# Nanobody variants against a bacterial DUF982 domain-containing protein

Target, a bacterial DUF982 domain-containing protein: MSEFRIEPITVNWGDFETYETVTDLARCLLDKWPASTDGQAYVTALMVCSAVLENGLDDRPEDARAAFVEAAHEALLSVSPDDDLDF

Starting nanobody, numbered sequentially rather than by an antibody scheme: QVQLQESGGGLVQPGGSLRLSCAASGFTINDALMYWVRQAPGEGREWVSVILPRREKTYYADSVKGRFTIARDNVKNTLYLLMDSLKSDDTAVYYCAALVYLEDEGPLRHHWGQGTQVTVSS

The two are predicted to dock like this:
């Protein structure tokens, strides 16, 4: 569990939230994601997060983070620092 | 504590159908991300189908779209995978999996079943 740290990522939901672990990303995808914006990138992010949380070593936390960014873009959400934004 | 038990696998001819079941205990499946994963001999795991918590929203891998259906029965606390038009490429061990919060607002946890063998052979 402690081995699943990521480079921090901040999402603007109207309120800012910062995620520092793959567990945080998975919780966000499950609890915060708008139902109308969940497409293929969203499912990919969920499944990569789940794989990291299940296996640890064979699936990298940075892969989960990258998939999360793509899911955010699919949902038309801006993320820091990846979108060159400072919240 | 948390247990997932798959059943319903077996030997079937190409074009045949099977229904897999995954009985869950220790948590309420409606609260979890429930999904099916398969692993063919000598290959990595491939996710097959996903159903979102508290919703009827479902997703399928391209290789199974139109042939497989995931379903959740909250009364029996059981997940199903209805497989139609089976092909030899579908031969694998199928695992039921869950990503779920346990206890209070505790950590998000991942669980697997033991798997059930599906064999599609001529």

Every structure and outcome here reflects how a prediction model saw the interface, and none was measured in a laboratory.

## 1. Leu108→Phe

With Leu108→Phe in CDR3, the nanobody was predicted to bind worse than the starting design, which remained the incumbent. Leucine had rested against Ala26 and Leu30 on a target helix, whereas the variant could not be placed reliably. A rigid, wholly nonpolar ring may have suited this patch less well.

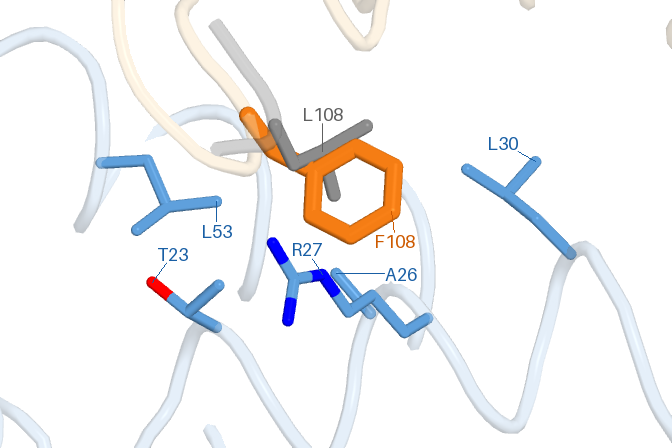
Leu108→Phe laid onto the earlier design's pose, with the old side chain gray, the new one orange and target residues, including Ala26, Arg27 and Leu30, blue. The close-ups each come from a single predicted structure, whose polar contacts are dashed; a bond that most other predictions lack is treated as absent in the text.

## 2. Leu52→Trp

The CDR2 replacement Leu52→Trp underperformed the incumbent in silico. Leucine had packed against target Tyr42, but tryptophan left the binding arrangement uncertain. Its double ring probably needed more room than the site offered.

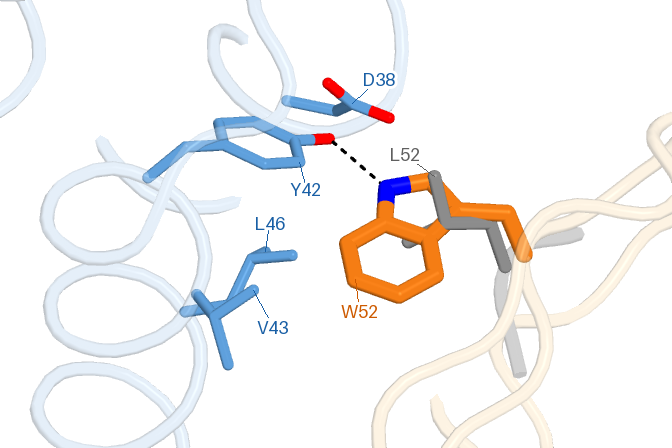
Leu52→Trp beside target Asp38, Tyr42, Val43 and Leu46.

## 3. Pro107→Val

Pro107→Val in CDR3 left predicted binding about the same, so the incumbent stayed. Proline had only grazed target Arg27, and valine made no consistent target contact. Elsewhere, nanobody Tyr59 gained packing against target Asp38 while nanobody Leu108 lost its contact with target Leu30, changes that may have offset each other.

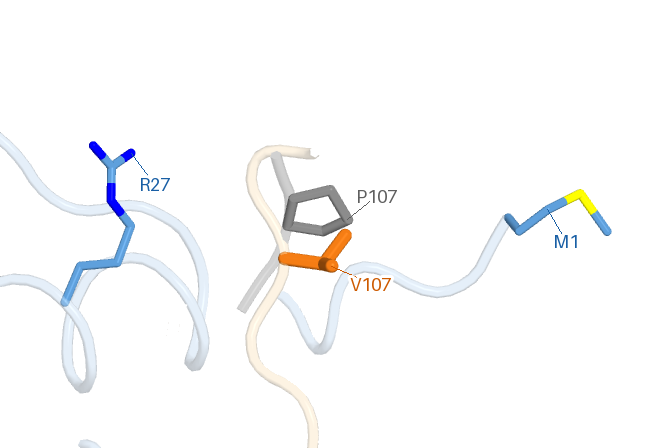
Pro107→Val with target Met1 and Arg27.

## 4. Leu99→Phe

Leu99→Phe, also in CDR3, was expected to reduce affinity and was set aside. Leucine had made a hydrophobic contact with target Leu30, and no dependable pose emerged for the variant. Since both side chains are nonpolar, size or shape was the likelier problem.

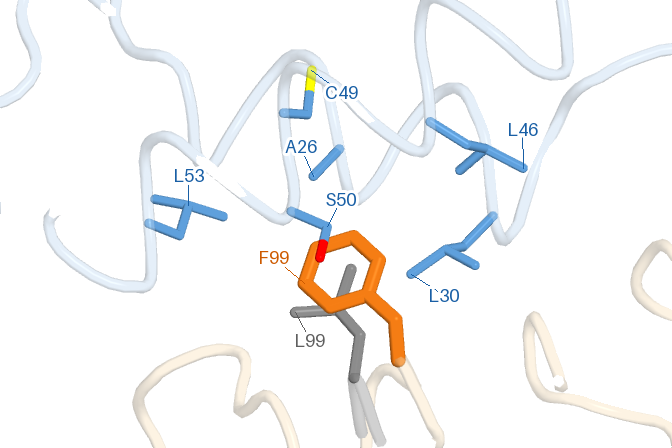
Leu99→Phe among target residues including Leu30, Leu46, Ser50 and Leu53.

## 5. Lys57→Tyr

Predicted binding was weaker after Lys57→Tyr in CDR2. The incumbent's lysine formed a salt bridge with Asp38 in a target loop. Neutral tyrosine cannot supply that charge pairing, which may explain why the variant's placement became doubtful.

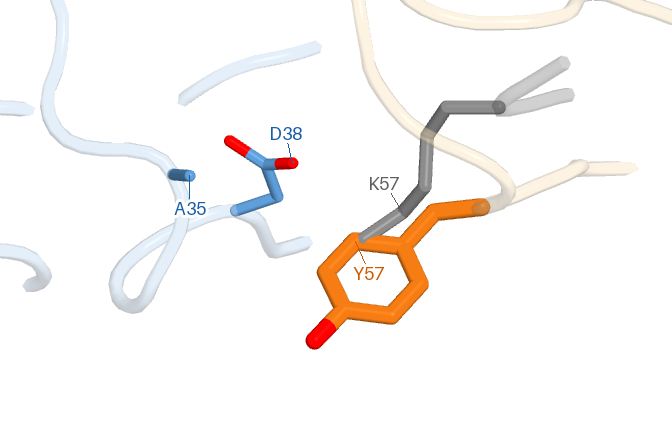
Lys57→Tyr with target Ala35 and Asp38.

## 6. Tyr59→Asn

The modelled interface deteriorated with Tyr59→Asn in CDR2. In the incumbent, tyrosine hydrogen-bonded to both the backbone and side chain of target Asp38 and lay against target Gly39 and Val43. The variant had no trustworthy pose. Asparagine can form hydrogen bonds too, but presumably lacked the reach and broad face of the ring.

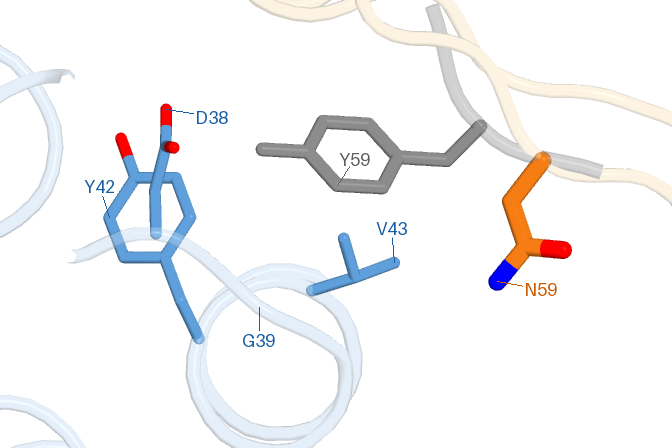
Tyr59→Asn beside target Asp38, Gly39, Tyr42 and Val43.

## 7. Pro53→Trp

Pro53→Trp in CDR2 matched the incumbent in silico and was not kept. Tryptophan preserved proline's packing against target Leu30 and added a hydrogen bond to that residue's backbone. There seemed to be room for bulk here, but a new hydrogen bond need not pay off, because its partners must give up bonds to water.

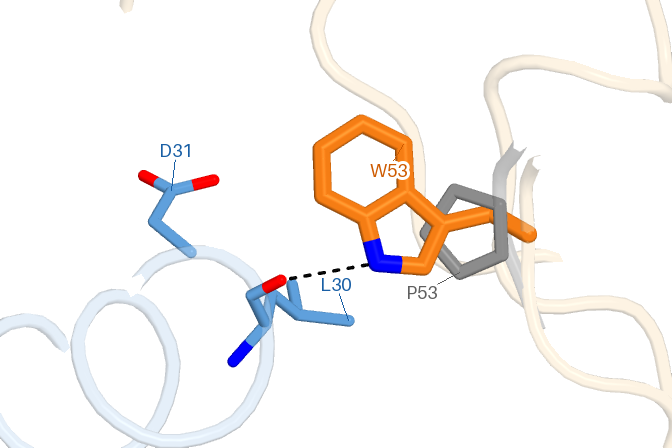
Pro53→Trp next to target Leu30 and Asp31.

## 8. Leu33→Ile

The design carrying Leu33→Ile in CDR1 was predicted to bind worse than the incumbent. Leucine had sat against target Leu46, while its isomer gave an uncertain complex. Isoleucine branches closer to the backbone, so the result suggested that shape mattered here as well as hydrophobicity.

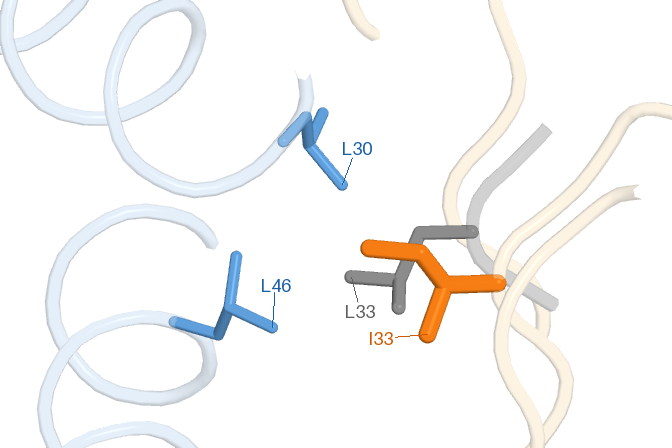
Leu33→Ile with target Leu30 and Leu46.

## 9. Leu52→Tyr

Leu52→Tyr in CDR2 weakened predicted binding, and leucine stayed. Its contact with target Tyr42 gave way to a pose too uncertain to interpret. Aromatic rings can stack favorably, but only with suitable space and orientation, which tyrosine, like tryptophan, apparently lacked here.

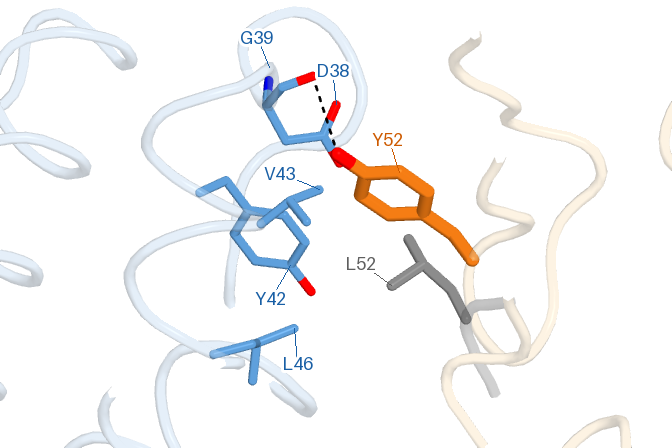
Leu52→Tyr among target residues including Tyr42, Val43 and Leu46.

## 10. Leu108→Tyr

Leu108→Tyr in CDR3 was expected to enhance affinity, and this design became the incumbent. Tyrosine kept leucine's contacts with target Ala26 and Leu30 and added target Arg27. Nanobody Tyr101 lost its own packing against that arginine, while nanobody Tyr59 gained contact with target Tyr42.

The contrast with phenylalanine pointed to the hydroxyl group. A ring with a polar edge may have suited a patch mixing nonpolar and charged residues, although no hydrogen bond from the hydroxyl appeared.

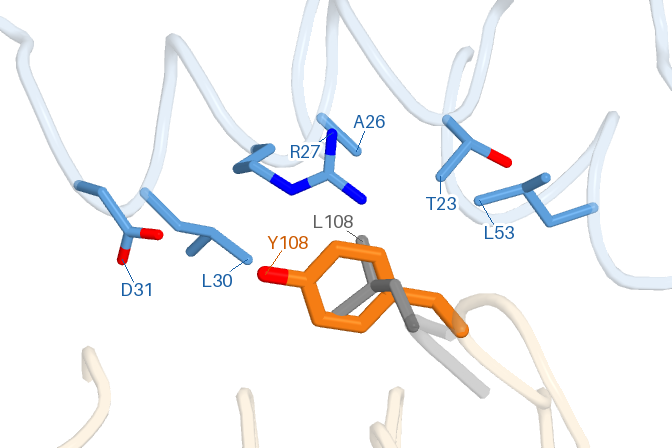
Leu108→Tyr among target residues including Ala26, Arg27 and Leu30.

## 11. Pro107→Val

Made alongside Tyr108, Pro107→Val gave far stronger predicted binding and was carried forward. Neither proline nor valine held a consistent target contact from this CDR3 position. However, nanobody Tyr101 regained target Arg27, and nanobody Tyr108 now reached target Thr23.

Removing proline's backbone constraint may have let the neighboring tyrosine settle more favorably. The same replacement had been neutral beside Leu108, so its value depended on the surrounding sequence.

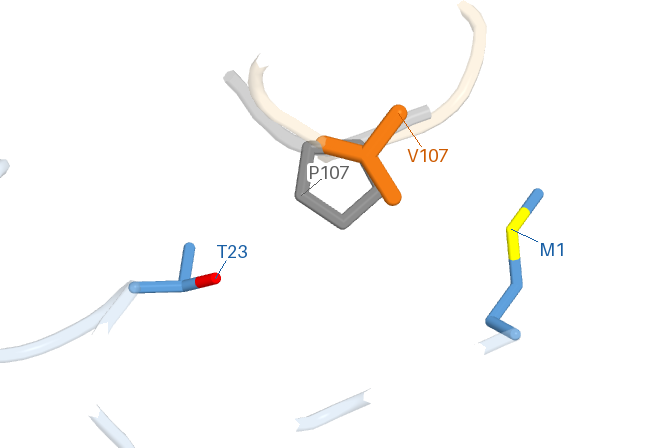
Pro107→Val with target Met1 and Thr23.

## 12. Leu99→Val

The modelled interface deteriorated sharply with Leu99→Val in CDR3. In the current incumbent, leucine packed against target Ser50 and Leu53, whereas the shorter valine merely brushed Ser50.

Losses extended to other nanobody residues: Tyr35 lost its hydrogen bond to target Ser50, Arg45 its salt bridge to target Glu54, and Val50 its contact with target Met47. Leucine's reach may therefore have helped seat this whole region.

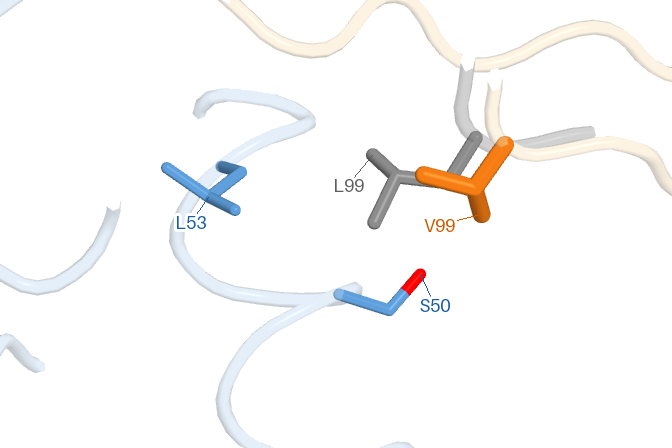
Leu99→Val beside target Ser50 and Leu53.

## 13. Leu52→Phe

With Leu52→Phe in CDR2, the nanobody was predicted to bind far worse. The incumbent's leucine only skimmed target Leu30, Tyr42 and Leu46, yet phenylalanine left no credible pose. All three aromatic replacements had now fared poorly, suggesting that space was limited even though leucine's contacts were light.

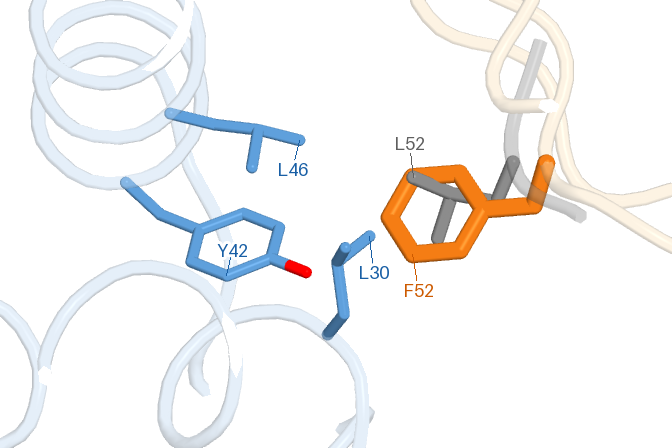
Leu52→Phe with target Leu30, Tyr42 and Leu46.

## 14. His110→Tyr

His110→Tyr in CDR3 underperformed the incumbent in silico. Both residues packed against target Glu54, so the contacts did not explain the difference. The larger ring may simply have been harder to accommodate.

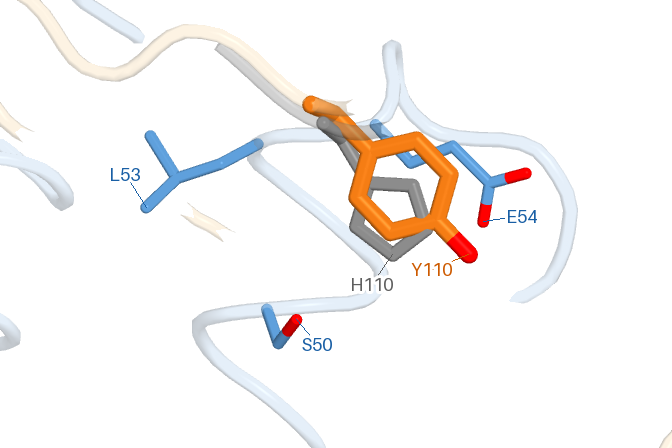
His110→Tyr near target Ser50, Leu53 and Glu54.

## 15. Tyr108→Trp

Predicted binding was essentially unchanged by Tyr108→Trp in CDR3, and tyrosine was retained. Tryptophan covered the same target residues, Thr23, Ala26, Arg27, Leu30 and Leu53, and added a hydrogen bond to Thr23, consistent with a site that accepted rings bearing a polar group.

Gains elsewhere included contacts from nanobody Trp47 and Tyr60 to target Gln40. Losses, among them the salt bridge from nanobody Arg45 to target Glu54, may have cancelled them.

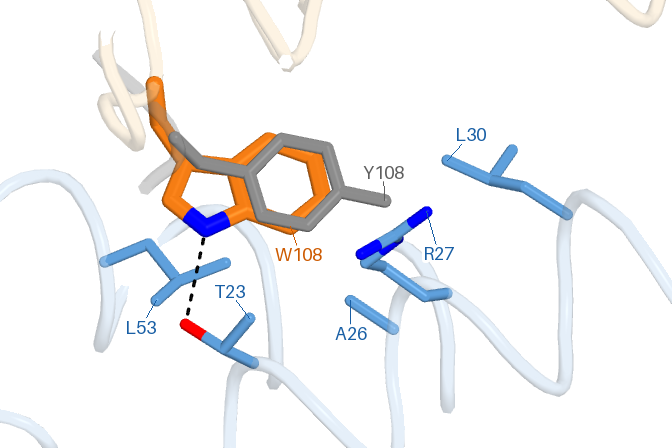
Tyr108→Trp against target Thr23, Ala26, Arg27, Leu30 and Leu53.

## 16. Leu99→Asn

Leu99→Asn in CDR3 was expected to reduce affinity greatly, leaving the incumbent in place. The nanobody adopted a different pose, in which packing against target Ser50 and Leu53 gave way to glancing contacts with target Ala41 and Glu74. A polar amide was probably a poor substitute at a position that relied on hydrophobic packing.

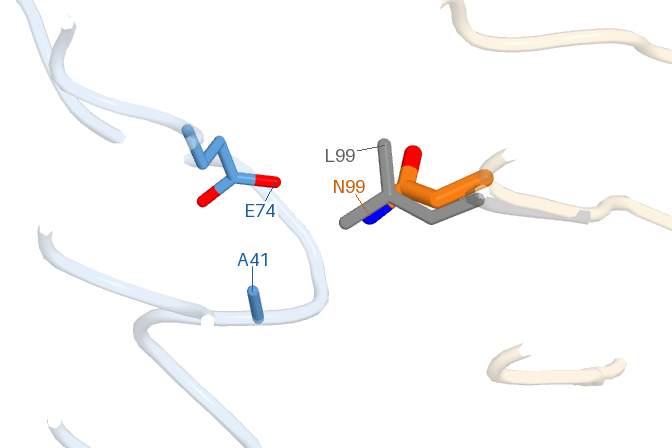
Leu99→Asn with target Ala41 and Glu74, the old nanobody laid onto the new pose.

## 17. His110→Thr

The modelled interface improved with His110→Thr in CDR3, making this design the incumbent. Threonine retained histidine's packing against target Glu54 and hydrogen-bonded to both the side chain and backbone of target Ser50. Its own backbone also bonded to that of target Leu53.

Nanobody Leu33 gained contact with target Leu30, and nanobody Tyr108 lost target Leu53 but formed a backbone hydrogen bond to target Thr23. A small hydroxyl-bearing residue plausibly let the loop approach the helix more closely than histidine or tyrosine had allowed at position 110.

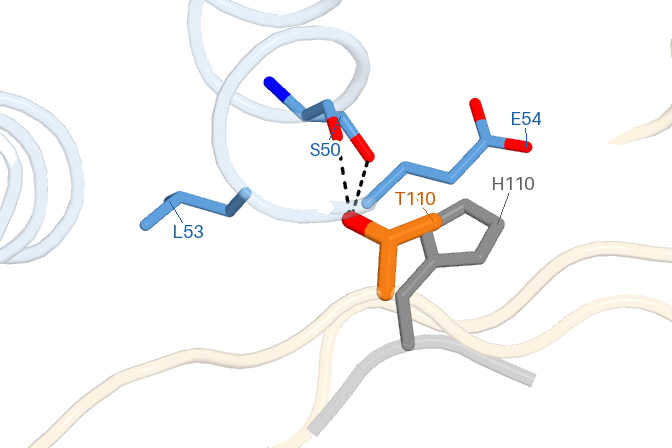
His110→Thr near target Ser50, Leu53 and Glu54.

## 18. Arg55→Ile

Arg55→Ile in CDR2 performed on a par with the incumbent in silico and was not adopted. Neither side chain engaged the target consistently, which probably explained why exchanging a charge for a hydrophobic group mattered so little.

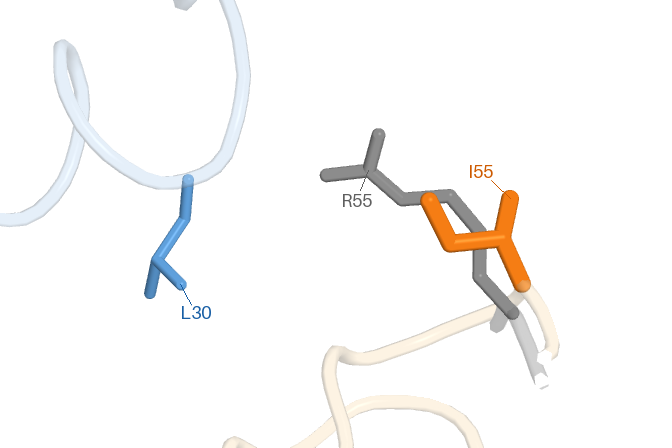
Arg55→Ile with target Leu30.

## 19. Arg109→Leu

Expected affinity held steady with Arg109→Leu in CDR3, so arginine stayed. It had packed against target Met1 and hydrogen-bonded to the backbone of target Leu53, while leucine made only faint contact with target Met1, Phe4 and Leu53. The arginine's interactions apparently brought little net benefit.

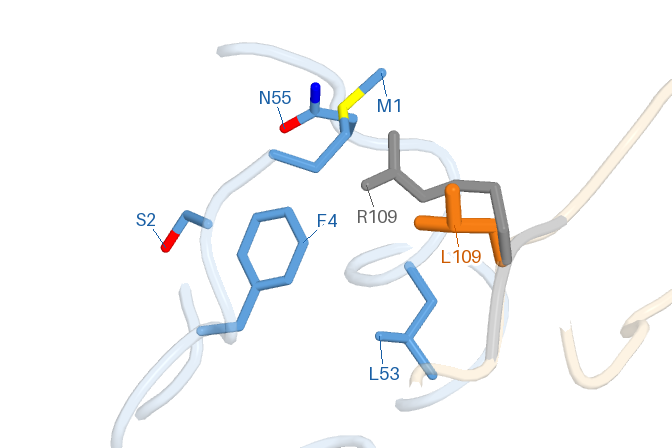
Arg109→Leu among target residues including Met1, Phe4 and Leu53.

## The final design and what the predictions favored

The best design overall was design 17, carrying Pro107→Val/Leu108→Tyr/His110→Thr. It was predicted to bind far better than the start, and its interface was modelled with confidence.

Final nanobody: QVQLQESGGGLVQPGGSLRLSCAASGFTINDALMYWVRQAPGEGREWVSVILPRREKTYYADSVKGRFTIARDNVKNTLYLLMDSLKSDDTAVYYCAALVYLEDEGVYRTHWGQGTQVTVSS

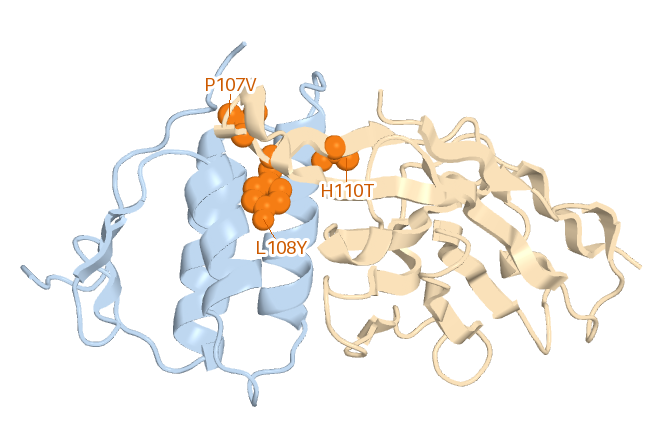
The whole final complex, with the target pale blue, the nanobody pale orange and the side chains that differ from the start as orange spheres.

The predictions favored closely fitted hydrophobic packing across the target's helices. Nanobody Leu33 met target Leu30 and Leu46, nanobody Leu52 met target Tyr42, and nanobody Leu99 met target Leu53. Leucine outperformed every alternative tried at these positions. Nanobody Tyr35, Trp47 and Val50 surrounded target Met47, although they were never varied.

Nanobody Tyr59 supplied a broad ring over target Tyr42 and Val43, and nanobody Lys57 a positive charge opposite target Asp38. Nanobody Arg45 and Arg54 formed further, untested salt bridges with target Glu54 and Asp31, respectively.

In CDR3, the predictions favored a ring with a polar group at 108, either tyrosine or tryptophan, over target Ala26, Arg27 and Leu30. They preferred valine to proline at 107 once Tyr108 was present, and a small hydrogen-bonding threonine at 110 beside target Ser50. Nanobody positions 53, 55 and 109 each tolerated the one replacement tried, without benefit.

The nanobody changes to avoid, by these predictions, were aromatic rings at 52, isoleucine at 33, loss of the charge at 57 or the ring at 59, a shorter, bulkier or polar residue at 99, phenylalanine at 108 and tyrosine at 110.